Interviewer: How does an antibody grip a surface where acidic side chains crowd around exposed leucines, with arginines at the edge? That is the problem posed by this site on GrlR, a type III secretion system negative regulator from Variovorax.

The target sequence is: MKNGIYESTFTTNVGNLGKGTILINRNLFVGADALHFYRGEIDRSDGELNVLMEVTRHNFAADSPLGRDPIFTLNWSGTSLGNETFKLSCEPAGSGVRIYASGTLLKAFE

The starting antibody Fv is: VH: QITLKESGPTLVKPTQTLTLTCTFSGFSSETEVVRISWIRQPPGKALEWLALIDDDDNKYNNPSLKSRLTVTKDTSKNQVVLTMTNMDPVDTATYYCARVWWYYILYYWGQGTLVTVSS VL: DIQMTQSPSSLSTSVGDRVTITCRASQGINKRLAWYQQKPGKAPKLLIYEANVLRSGVASRFSGSGSGTDFTFTISSLQPEDVATYFCQQSLELPLTFGQGTKLEIK

Modelled complex:
Amino acid sequence: MKNGIYESTFTTNVGNLGKGTILINRNLFVGADALHFYRGEIDRSDGELNVLMEVTRHNFAADSPLGRDPIFTLNWSGTSLGNETFKLSCEPAGSGVRIYASGTLLKAFE
Amino acid sequence: QITLKESGPTLVKPTQTLTLTCTFSGFSSETEVVRISWIRQPPGKALEWLALIDDDDNKYNNPSLKSRLTVTKDTSKNQVVLTMTNMDPVDTATYYCARVWWYYILYYWGQGTLVTVSS
Amino acid sequence: DIQMTQSPSSLSTSVGDRVTITCRASQGINKRLAWYQQKPGKAPKLLIYEANVLRSGVASRFSGSGSGTDFTFTISSLQPEDVATYFCQQSLELPLTFGQGTKLEIK
């Protein structure tokens, strides 16, 4: 993945959960949307992406579509298409719901 | 293809200093945040964590061995070096380097190198 | 330091059987626990991280569960290639600490 600013769209099989902005630098990232801060680490190996993401809720005025705790971890897997897009999914443990994240480069840092 | 490989002497005399090099490929500290840990395993025994060096060159040593261990990183060569002083026969073990992922997960391991400490 | 206690120390069972190995931490580690497989003369191989997340490429018969201090590793149907030593590792804090291992054999 190129270093830069990405837009990530989060969906489920029943609808759109919203969009966030993700800054990727090497294998680290930070990001935010209207409800959450994100930070984490990407592993790019064996032809796939694996992502650990810590989610911190910063806005309690509305229900979060991600649930539950003010801080939790999501584990994503998926692929990049070239070096400017990604497609990830995760199923939070015990939830029965699969969440999808699709990302596209908005602005390269170089 | 991500790989790590340990290199160095396989036989060391008591009191000598061991120097091991971990060479990694398929990723680079110029393009990725790279954290490397050293772990050892005496024959037939449990694994023991030795040291970790992170992306910011912060170094962490196992407190039980702290004064004996030095870990350094050469980013231009994709190498991490472990130095362990005053070797003793009880230090006979297979030594591994591993790439650390989020919350200290040992995600990729080298094949290991057996170091025997004897006269 | 966080001590990891693993049980049993060895286990002998038949192909097709369900295998269960437990790991206990001396204090709460949330889900910061990994399981490794190690065959004789080989480096450990990460199977499971964050207590229950299967590493890509690992067979689906392997699973993990637990949170806090008590963790379980399961092989749903033992295969001949699963003969190995299995161990847990807390991934929460330094110094990293490991269970002593469970040697798994086929009868």

Designer: The site spans several strands and their adjoining loops. None of these antibodies has been made or assayed, so structures and binding effects alike are predictions. Numbering runs sequentially along each chain, not by an antibody scheme, and each mutant is compared with the baseline, the best design so far.

Interviewer: Should heavy-chain Tyr107Lys go into the affinity-maturation round?

Designer: Yes, it is predicted to boost binding greatly, and it joins the baseline. This CDR-H3 tyrosine rests against target Asp43 without answering its charge. Lysine keeps the contact and adds a salt bridge, which probably explains the gain. Heavy-chain Tyr108 also picks up a hydrogen bond to target Asp46.

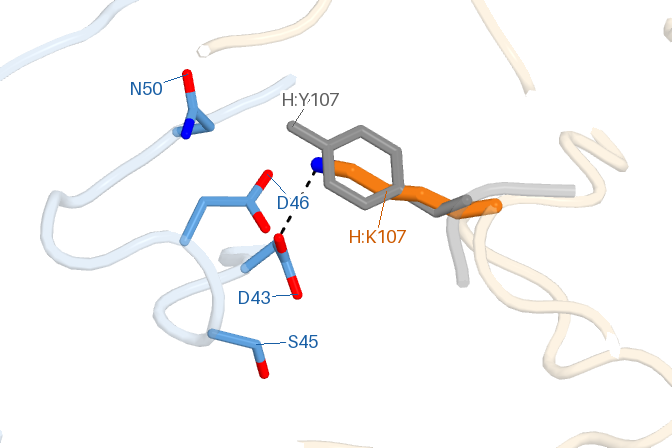
Heavy-chain Tyr107Lys beside target Asp43 and Asp46, with the old side chain gray, the new one orange and target residues blue. Here and below, any dashes link polar atoms that lie close in one sampled model; the text goes by what most predictions agree on, which may be fewer bonds.

Interviewer: Evaluate light-chain Arg32Gln with Tyr49His: better binder, worse or equivalent?

Designer: A far worse binder, as modelled, so the baseline stays. Position 32 in CDR-L1 only grazes target Thr73 either way, while framework position 49 trades a faint contact with target Asn50 for one with Leu52. Such marginal changes don't explain the drop.

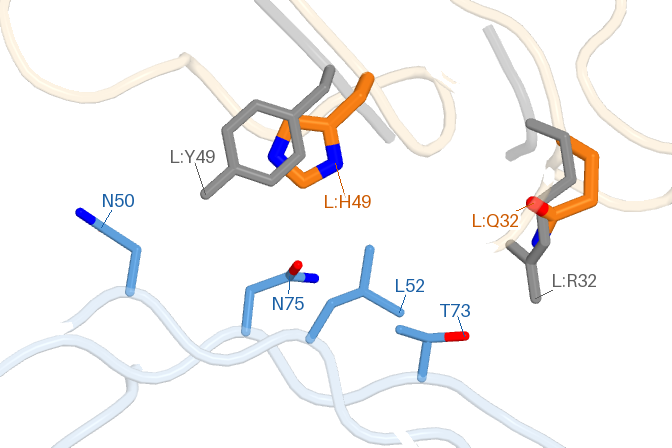
Light-chain Arg32Gln and Tyr49His near target Asn50, Leu52, Thr73 and Asn75.

Interviewer: Is binding better after heavy-chain Glu32Asp and Trp101Phe, or not?

Designer: Better in the prediction, and both carry forward. In CDR-H1, the shorter aspartate stays against target Asn27 and gains a backbone hydrogen bond to Arg26 and a salt bridge with Arg44. In CDR-H3, phenylalanine still covers target Glu41 and Asp43 but no longer reaches Asn50, Val51 or Leu52. The polar gains may outweigh the lost packing, though neither mutation is seen alone.

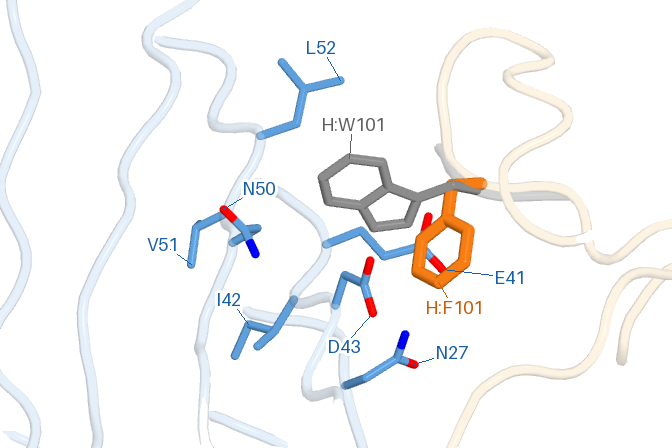
Heavy-chain Trp101Phe among target Glu41, Asp43, Asn50 and Leu52.

Interviewer: What would you anticipate from heavy-chain Asp55Ser with light-chain Tyr49Arg?

Designer: A decline in predicted binding, so neither is kept. Serine gives up the salt bridge from CDR-H2 to target Arg26, while the light-chain arginine settles against target Leu52. Losing the charge pair is a plausible cost, but either mutation could be responsible.

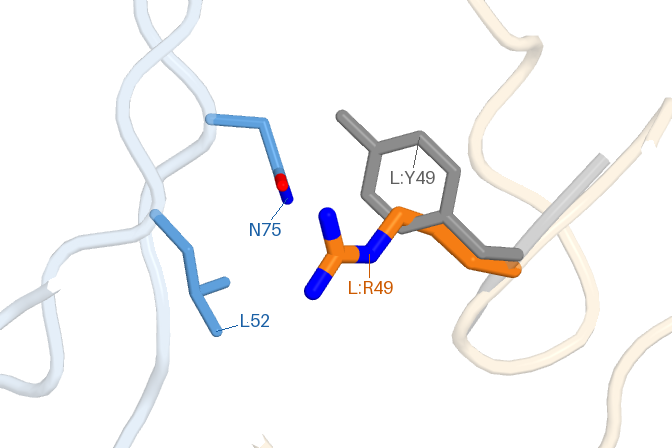
Light-chain Tyr49Arg near target Leu52 and Asn75.

Interviewer: Is the mutant with heavy-chain Tyr108Pro and light-chain Glu50Asp a stronger binder?

Designer: No, it is computed to be much weaker and is set aside. The CDR-H3 tyrosine lies against target Asp43 and hydrogen-bonds to it, whereas proline makes no lasting contact. Light-chain position 50 only skims the target with either acid. Proline may distort the loop, and several other contacts rearrange, but the cause isn't isolated.

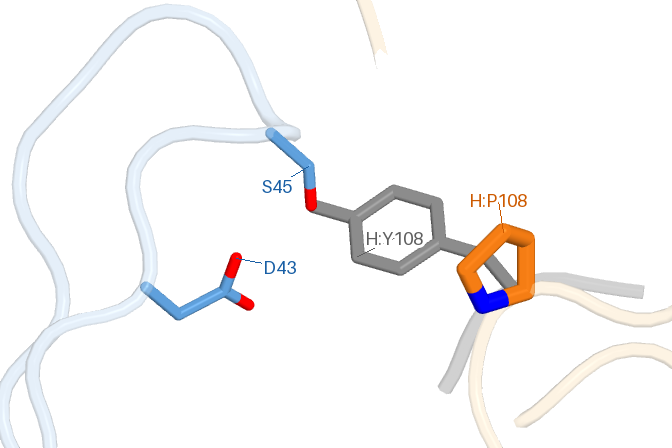
Heavy-chain Tyr108Pro beside target Asp43 and Ser45.

Interviewer: Do heavy-chain Val33Leu and Tyr103Ile reduce binding?

Designer: Yes, predicted binding falls steeply, and the baseline stands. In CDR-H1, leucine preserves valine's backbone hydrogen bond to target Asn27 and its packing against Leu28. In CDR-H3, isoleucine loses tyrosine's contacts with target Leu52 and Thr73 and its hydrogen bond to Glu54. That is the visible loss, though it need not be the cause.

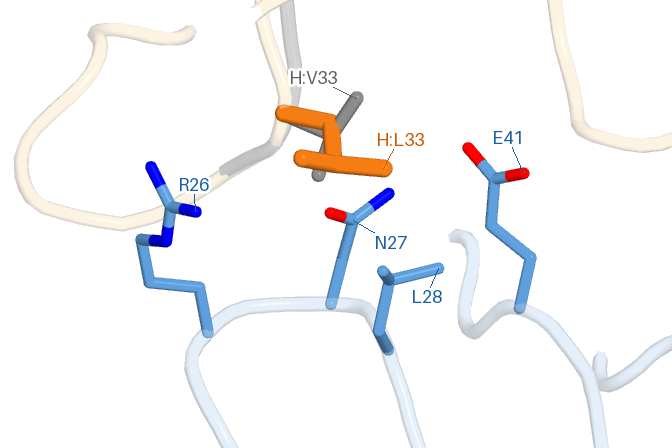
Heavy-chain Val33Leu beside target Asn27 and Leu28.

Interviewer: Should light-chain Tyr49Gly and Val53Ser go forward for maturation?

Designer: They are optional: modelled binding seems unaffected, so the baseline is unchanged. Glycine removes a ring that only brushes target Asn75, and serine in CDR-L2 replaces valine's packing against that asparagine with a hydrogen bond. Small losses and gains may cancel.

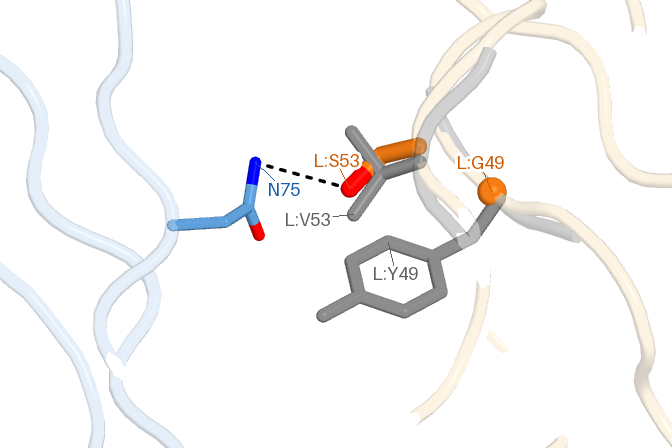
Light-chain Tyr49Gly and Val53Ser around target Asn75.

Interviewer: How do heavy-chain Asp55Gln and Tyr108Arg rate: better, worse or equivalent?

Designer: Far worse for predicted binding, and both are dropped. Neutral glutamine loses the salt bridge to target Arg26. Arginine gives up tyrosine's hold on target Asp43 and merely brushes Ser45 and Asp46. Whichever matters more, a positive charge near acids doesn't guarantee a salt bridge.

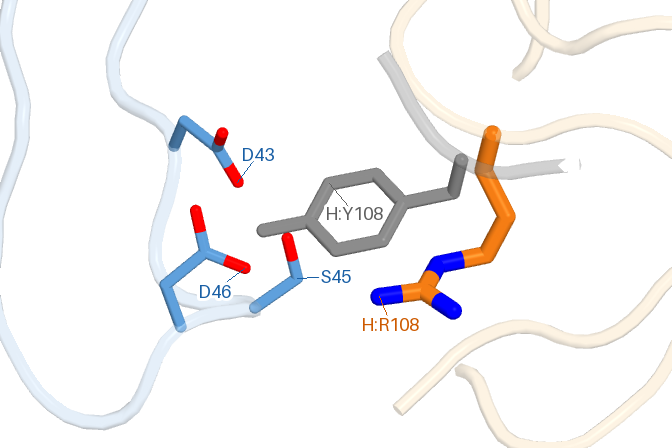
Heavy-chain Tyr108Arg near target Asp43, Ser45 and Asp46.

Interviewer: Is binding better with heavy-chain Asp32Asn and Val33Gln?

Designer: No, it is predicted to be worse, so the baseline holds. Asparagine still touches target Asn27 but loses the Arg44 salt bridge and the backbone hydrogen bond to Arg26. Glutamine keeps valine's contacts, yet nearby heavy-chain Arg35 loses its salt bridge to target Glu41. Poorer charge pairing may account for the decline.

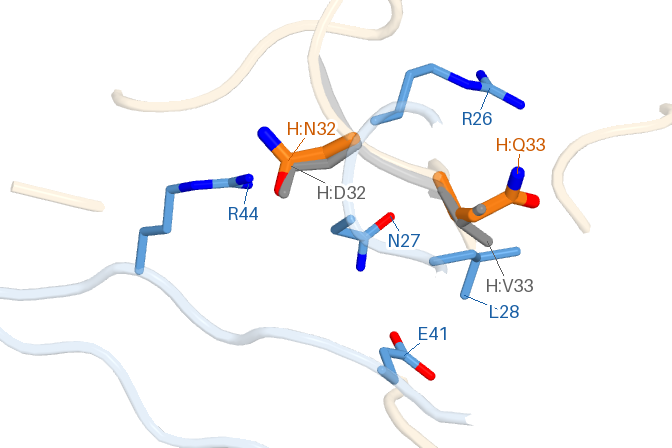
Heavy-chain Asp32Asn and Val33Gln among target Arg26, Asn27, Leu28, Glu41 and Arg44.

Interviewer: What would you expect from heavy-chain Phe101Trp with Trp102Ala?

Designer: An improvement in computed binding, and this becomes the baseline. The restored tryptophan at 101 spreads beyond target Glu41 and Asp43 to Ile42, Asn50, Val51 and Leu52. It also hydrogen-bonds to the Ile42 backbone, which phenylalanine's ring cannot do. Alanine at 102 sheds contacts with target Arg39 and Gly40, keeps the backbone hydrogen bond to Glu41 and touches Leu52. A small neighbour may help the large ring settle, though the credit belongs to the pair.

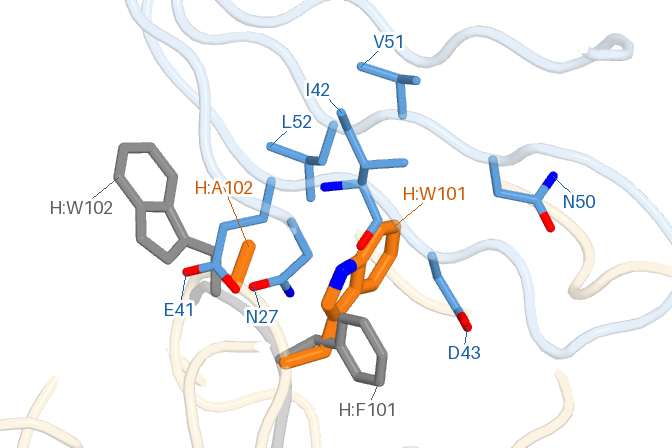
Heavy-chain Phe101Trp and Trp102Ala against target Glu41, Ile42, Asp43 and Leu52.

Interviewer: Is the heavy-chain Lys107Tyr mutant a stronger binder?

Designer: No, it is predicted to be far weaker, so lysine stays. In this baseline, lysine forms salt bridges with target Asp43 and Asp46, while tyrosine only leans on Asp43. Light-chain Arg55 loses its bridge to target Asp46 too. The swap in both directions suggests that this acidic patch favors a well-placed positive charge.

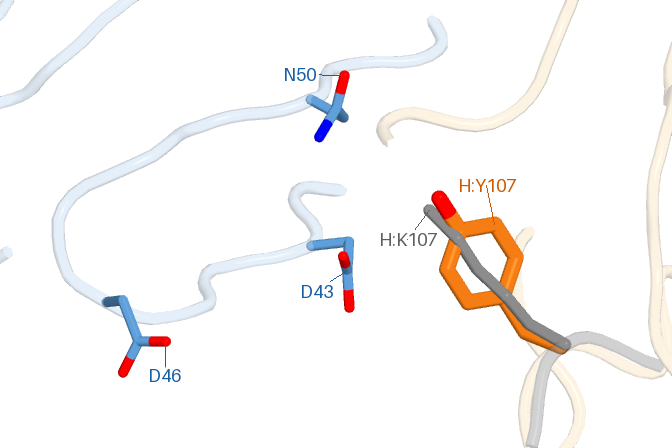
Heavy-chain Lys107Tyr beside target Asp43, Asp46 and Asn50.

Interviewer: Does heavy-chain Trp101His reduce binding?

Designer: Yes, sharply in the model, and tryptophan is retained. Histidine touches only target Asp43, giving up the hydrogen bond to the Ile42 backbone and the packing across neighbouring strands. It is smaller and more polar than either tryptophan or phenylalanine, and probably covers this surface poorly.

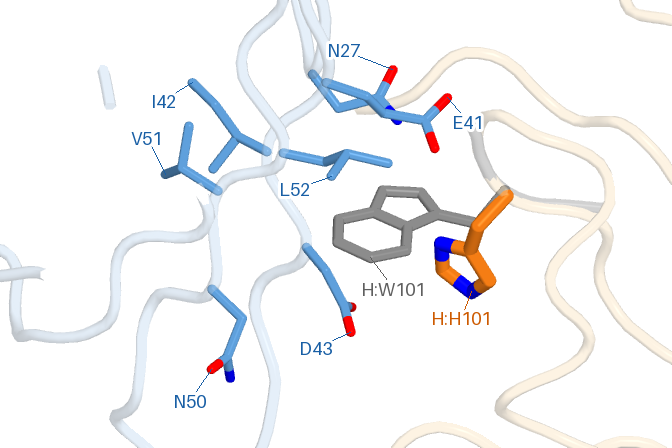
Heavy-chain Trp101His among target Glu41, Ile42, Asp43 and Leu52.

Interviewer: Does heavy-chain Glu30Tyr belong in the maturation round?

Designer: It is optional, with predicted binding about level, and isn't carried forward. Either side chain makes only glancing contact with target Arg26, so this CDR-H1 position appears peripheral.

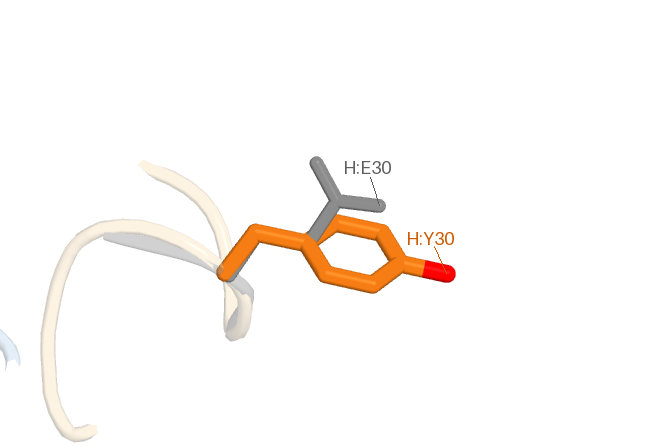
Heavy-chain Glu30Tyr, with no target residue close enough to be drawn.

Interviewer: Evaluate light-chain Lys31Tyr: better, worse or equivalent?

Designer: Equivalent as computed, leaving the baseline alone. The CDR-L1 lysine scarcely reaches target Ala93, and tyrosine finds no stable partner, so there seems little to lose.

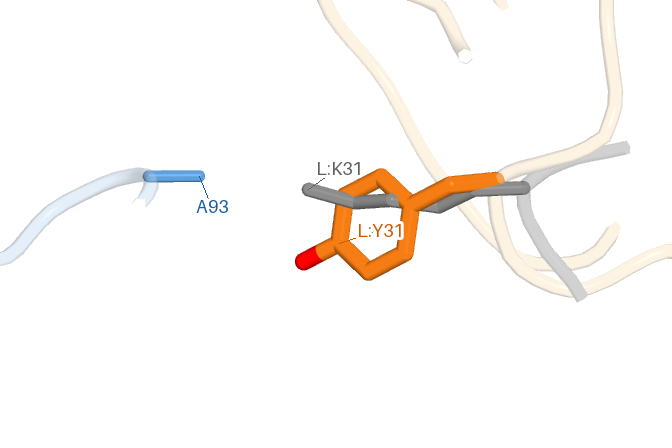
Light-chain Lys31Tyr near target Ala93.

Interviewer: Is binding better after heavy-chain Tyr108Asn, or not?

Designer: Not better; it is predicted to be about the same, and tyrosine stays. Asparagine loses the hydrogen bond and packing with target Asp43, but heavy-chain Arg99 gains a salt bridge to that acid and may compensate. Losing tyrosine's contacts is therefore unlikely to be the whole explanation for the earlier proline and arginine mutants.

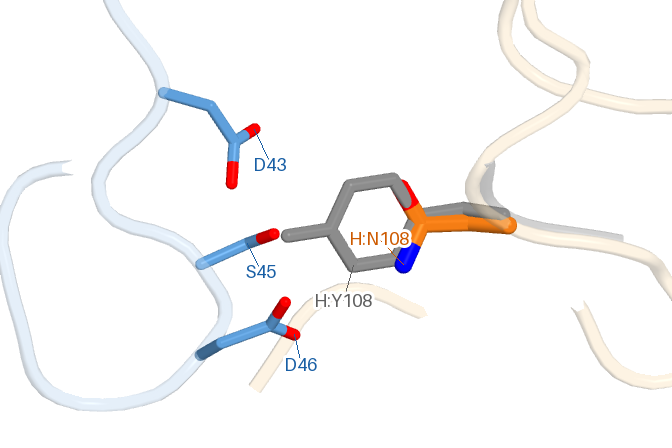
Heavy-chain Tyr108Asn near target Asp43, Ser45 and Asp46.

Interviewer: What outcome would you anticipate for heavy-chain Tyr103Pro?

Designer: Essentially no change in modelled binding, and none to the baseline. Proline abandons target Leu52, Glu54 and Thr73 and just grazes Glu41. The contacts don't explain this tolerance, which cautions against blaming the earlier isoleucine mutant's decline simply on the missing ring.

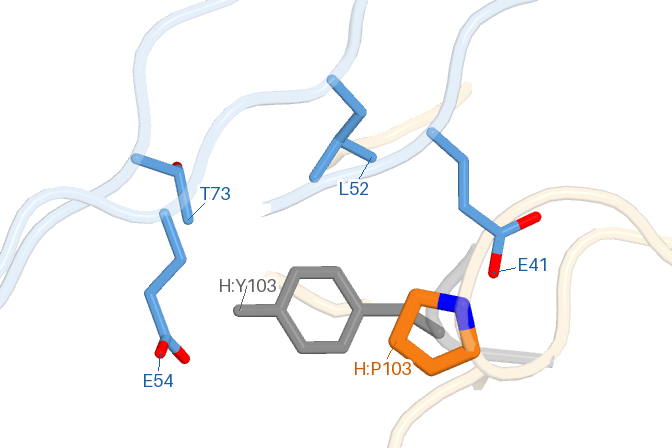
Heavy-chain Tyr103Pro near target Glu41, Leu52, Glu54 and Thr73.

Interviewer: Do heavy-chain Thr31Trp and Ala102Arg make a stronger binder?

Designer: No, a much weaker one is predicted, and neither is adopted. In the baseline, threonine lightly touches target Arg26 and Asn27, and alanine sits against Glu41 and Leu52. The added bulk may be hard to accommodate, but the mutant cannot be placed reliably on the target, so its contacts are unknown.

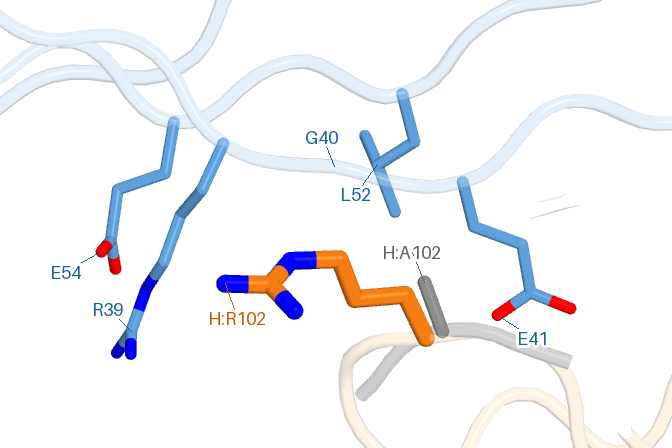
Heavy-chain Ala102Arg with target Arg39, Glu41, Leu52 and Glu54.

Interviewer: Does heavy-chain Val33Leu with Tyr108Trp reduce binding?

Designer: No, predicted binding holds, and the baseline remains. Leucine again keeps valine's contacts, while tryptophan lies against target Asp43 and Ser45, with the hydrogen bond moving to Ser45. Both seem tolerated here, which argues against leucine alone causing the earlier decline.

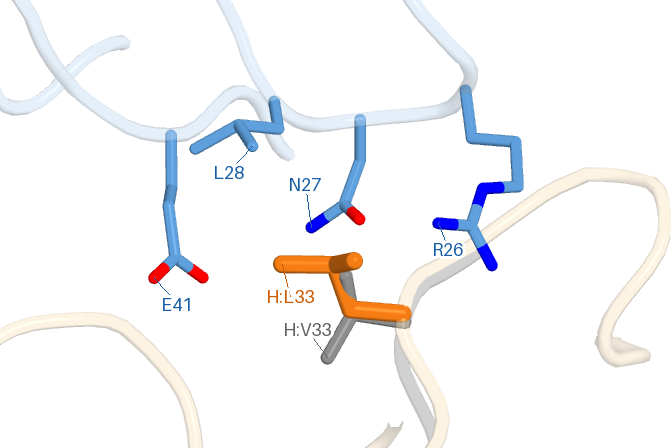
Heavy-chain Val33Leu near target Arg26, Asn27 and Leu28.

Interviewer: Which design comes out best overall?

Designer: The one carrying heavy-chain Glu32Asp, Trp102Ala and Tyr107Lys, with Trp101 as at the start. It is predicted to bind far better than the starting antibody, and its interface is modelled with confidence.

Its sequence is: VH: QITLKESGPTLVKPTQTLTLTCTFSGFSSETDVVRISWIRQPPGKALEWLALIDDDDNKYNNPSLKSRLTVTKDTSKNQVVLTMTNMDPVDTATYYCARVWAYYILKYWGQGTLVTVSS VL: DIQMTQSPSSLSTSVGDRVTITCRASQGINKRLAWYQQKPGKAPKLLIYEANVLRSGVASRFSGSGSGTDFTFTISSLQPEDVATYFCQQSLELPLTFGQGTKLEIK

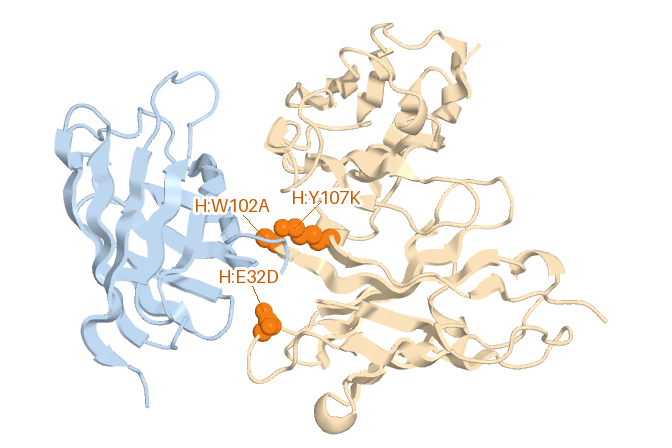
The final complex, with the target pale blue, the binder pale orange and side chains that differ from the start as orange spheres.

Interviewer: So what does this target want from a binder?

Designer: Most clearly, the predictions favor a lysine at heavy-chain 107 to pair with target Asp43 and Asp46, and a broad aromatic at heavy-chain 101 to cover the strands from target Glu41 across to Leu52. Tryptophan there does best alongside a small residue at heavy-chain 102, whose backbone bonds to target Glu41.

On weaker evidence, from paired mutations, they favor aspartates at heavy-chain 32 and 55, near target Asn27 and Arg26. The light chain supports the interface through CDR-L2, including a salt bridge from its Arg55 to target Asp46. Heavy-chain 30, 103 and 108 and light-chain 31 accept some substitutions without a predicted gain.

The predictions argue against histidine at heavy-chain 101 and tyrosine at 107 and, less certainly, against removing those aspartates or adding bulk at heavy-chain 31 and 102 together.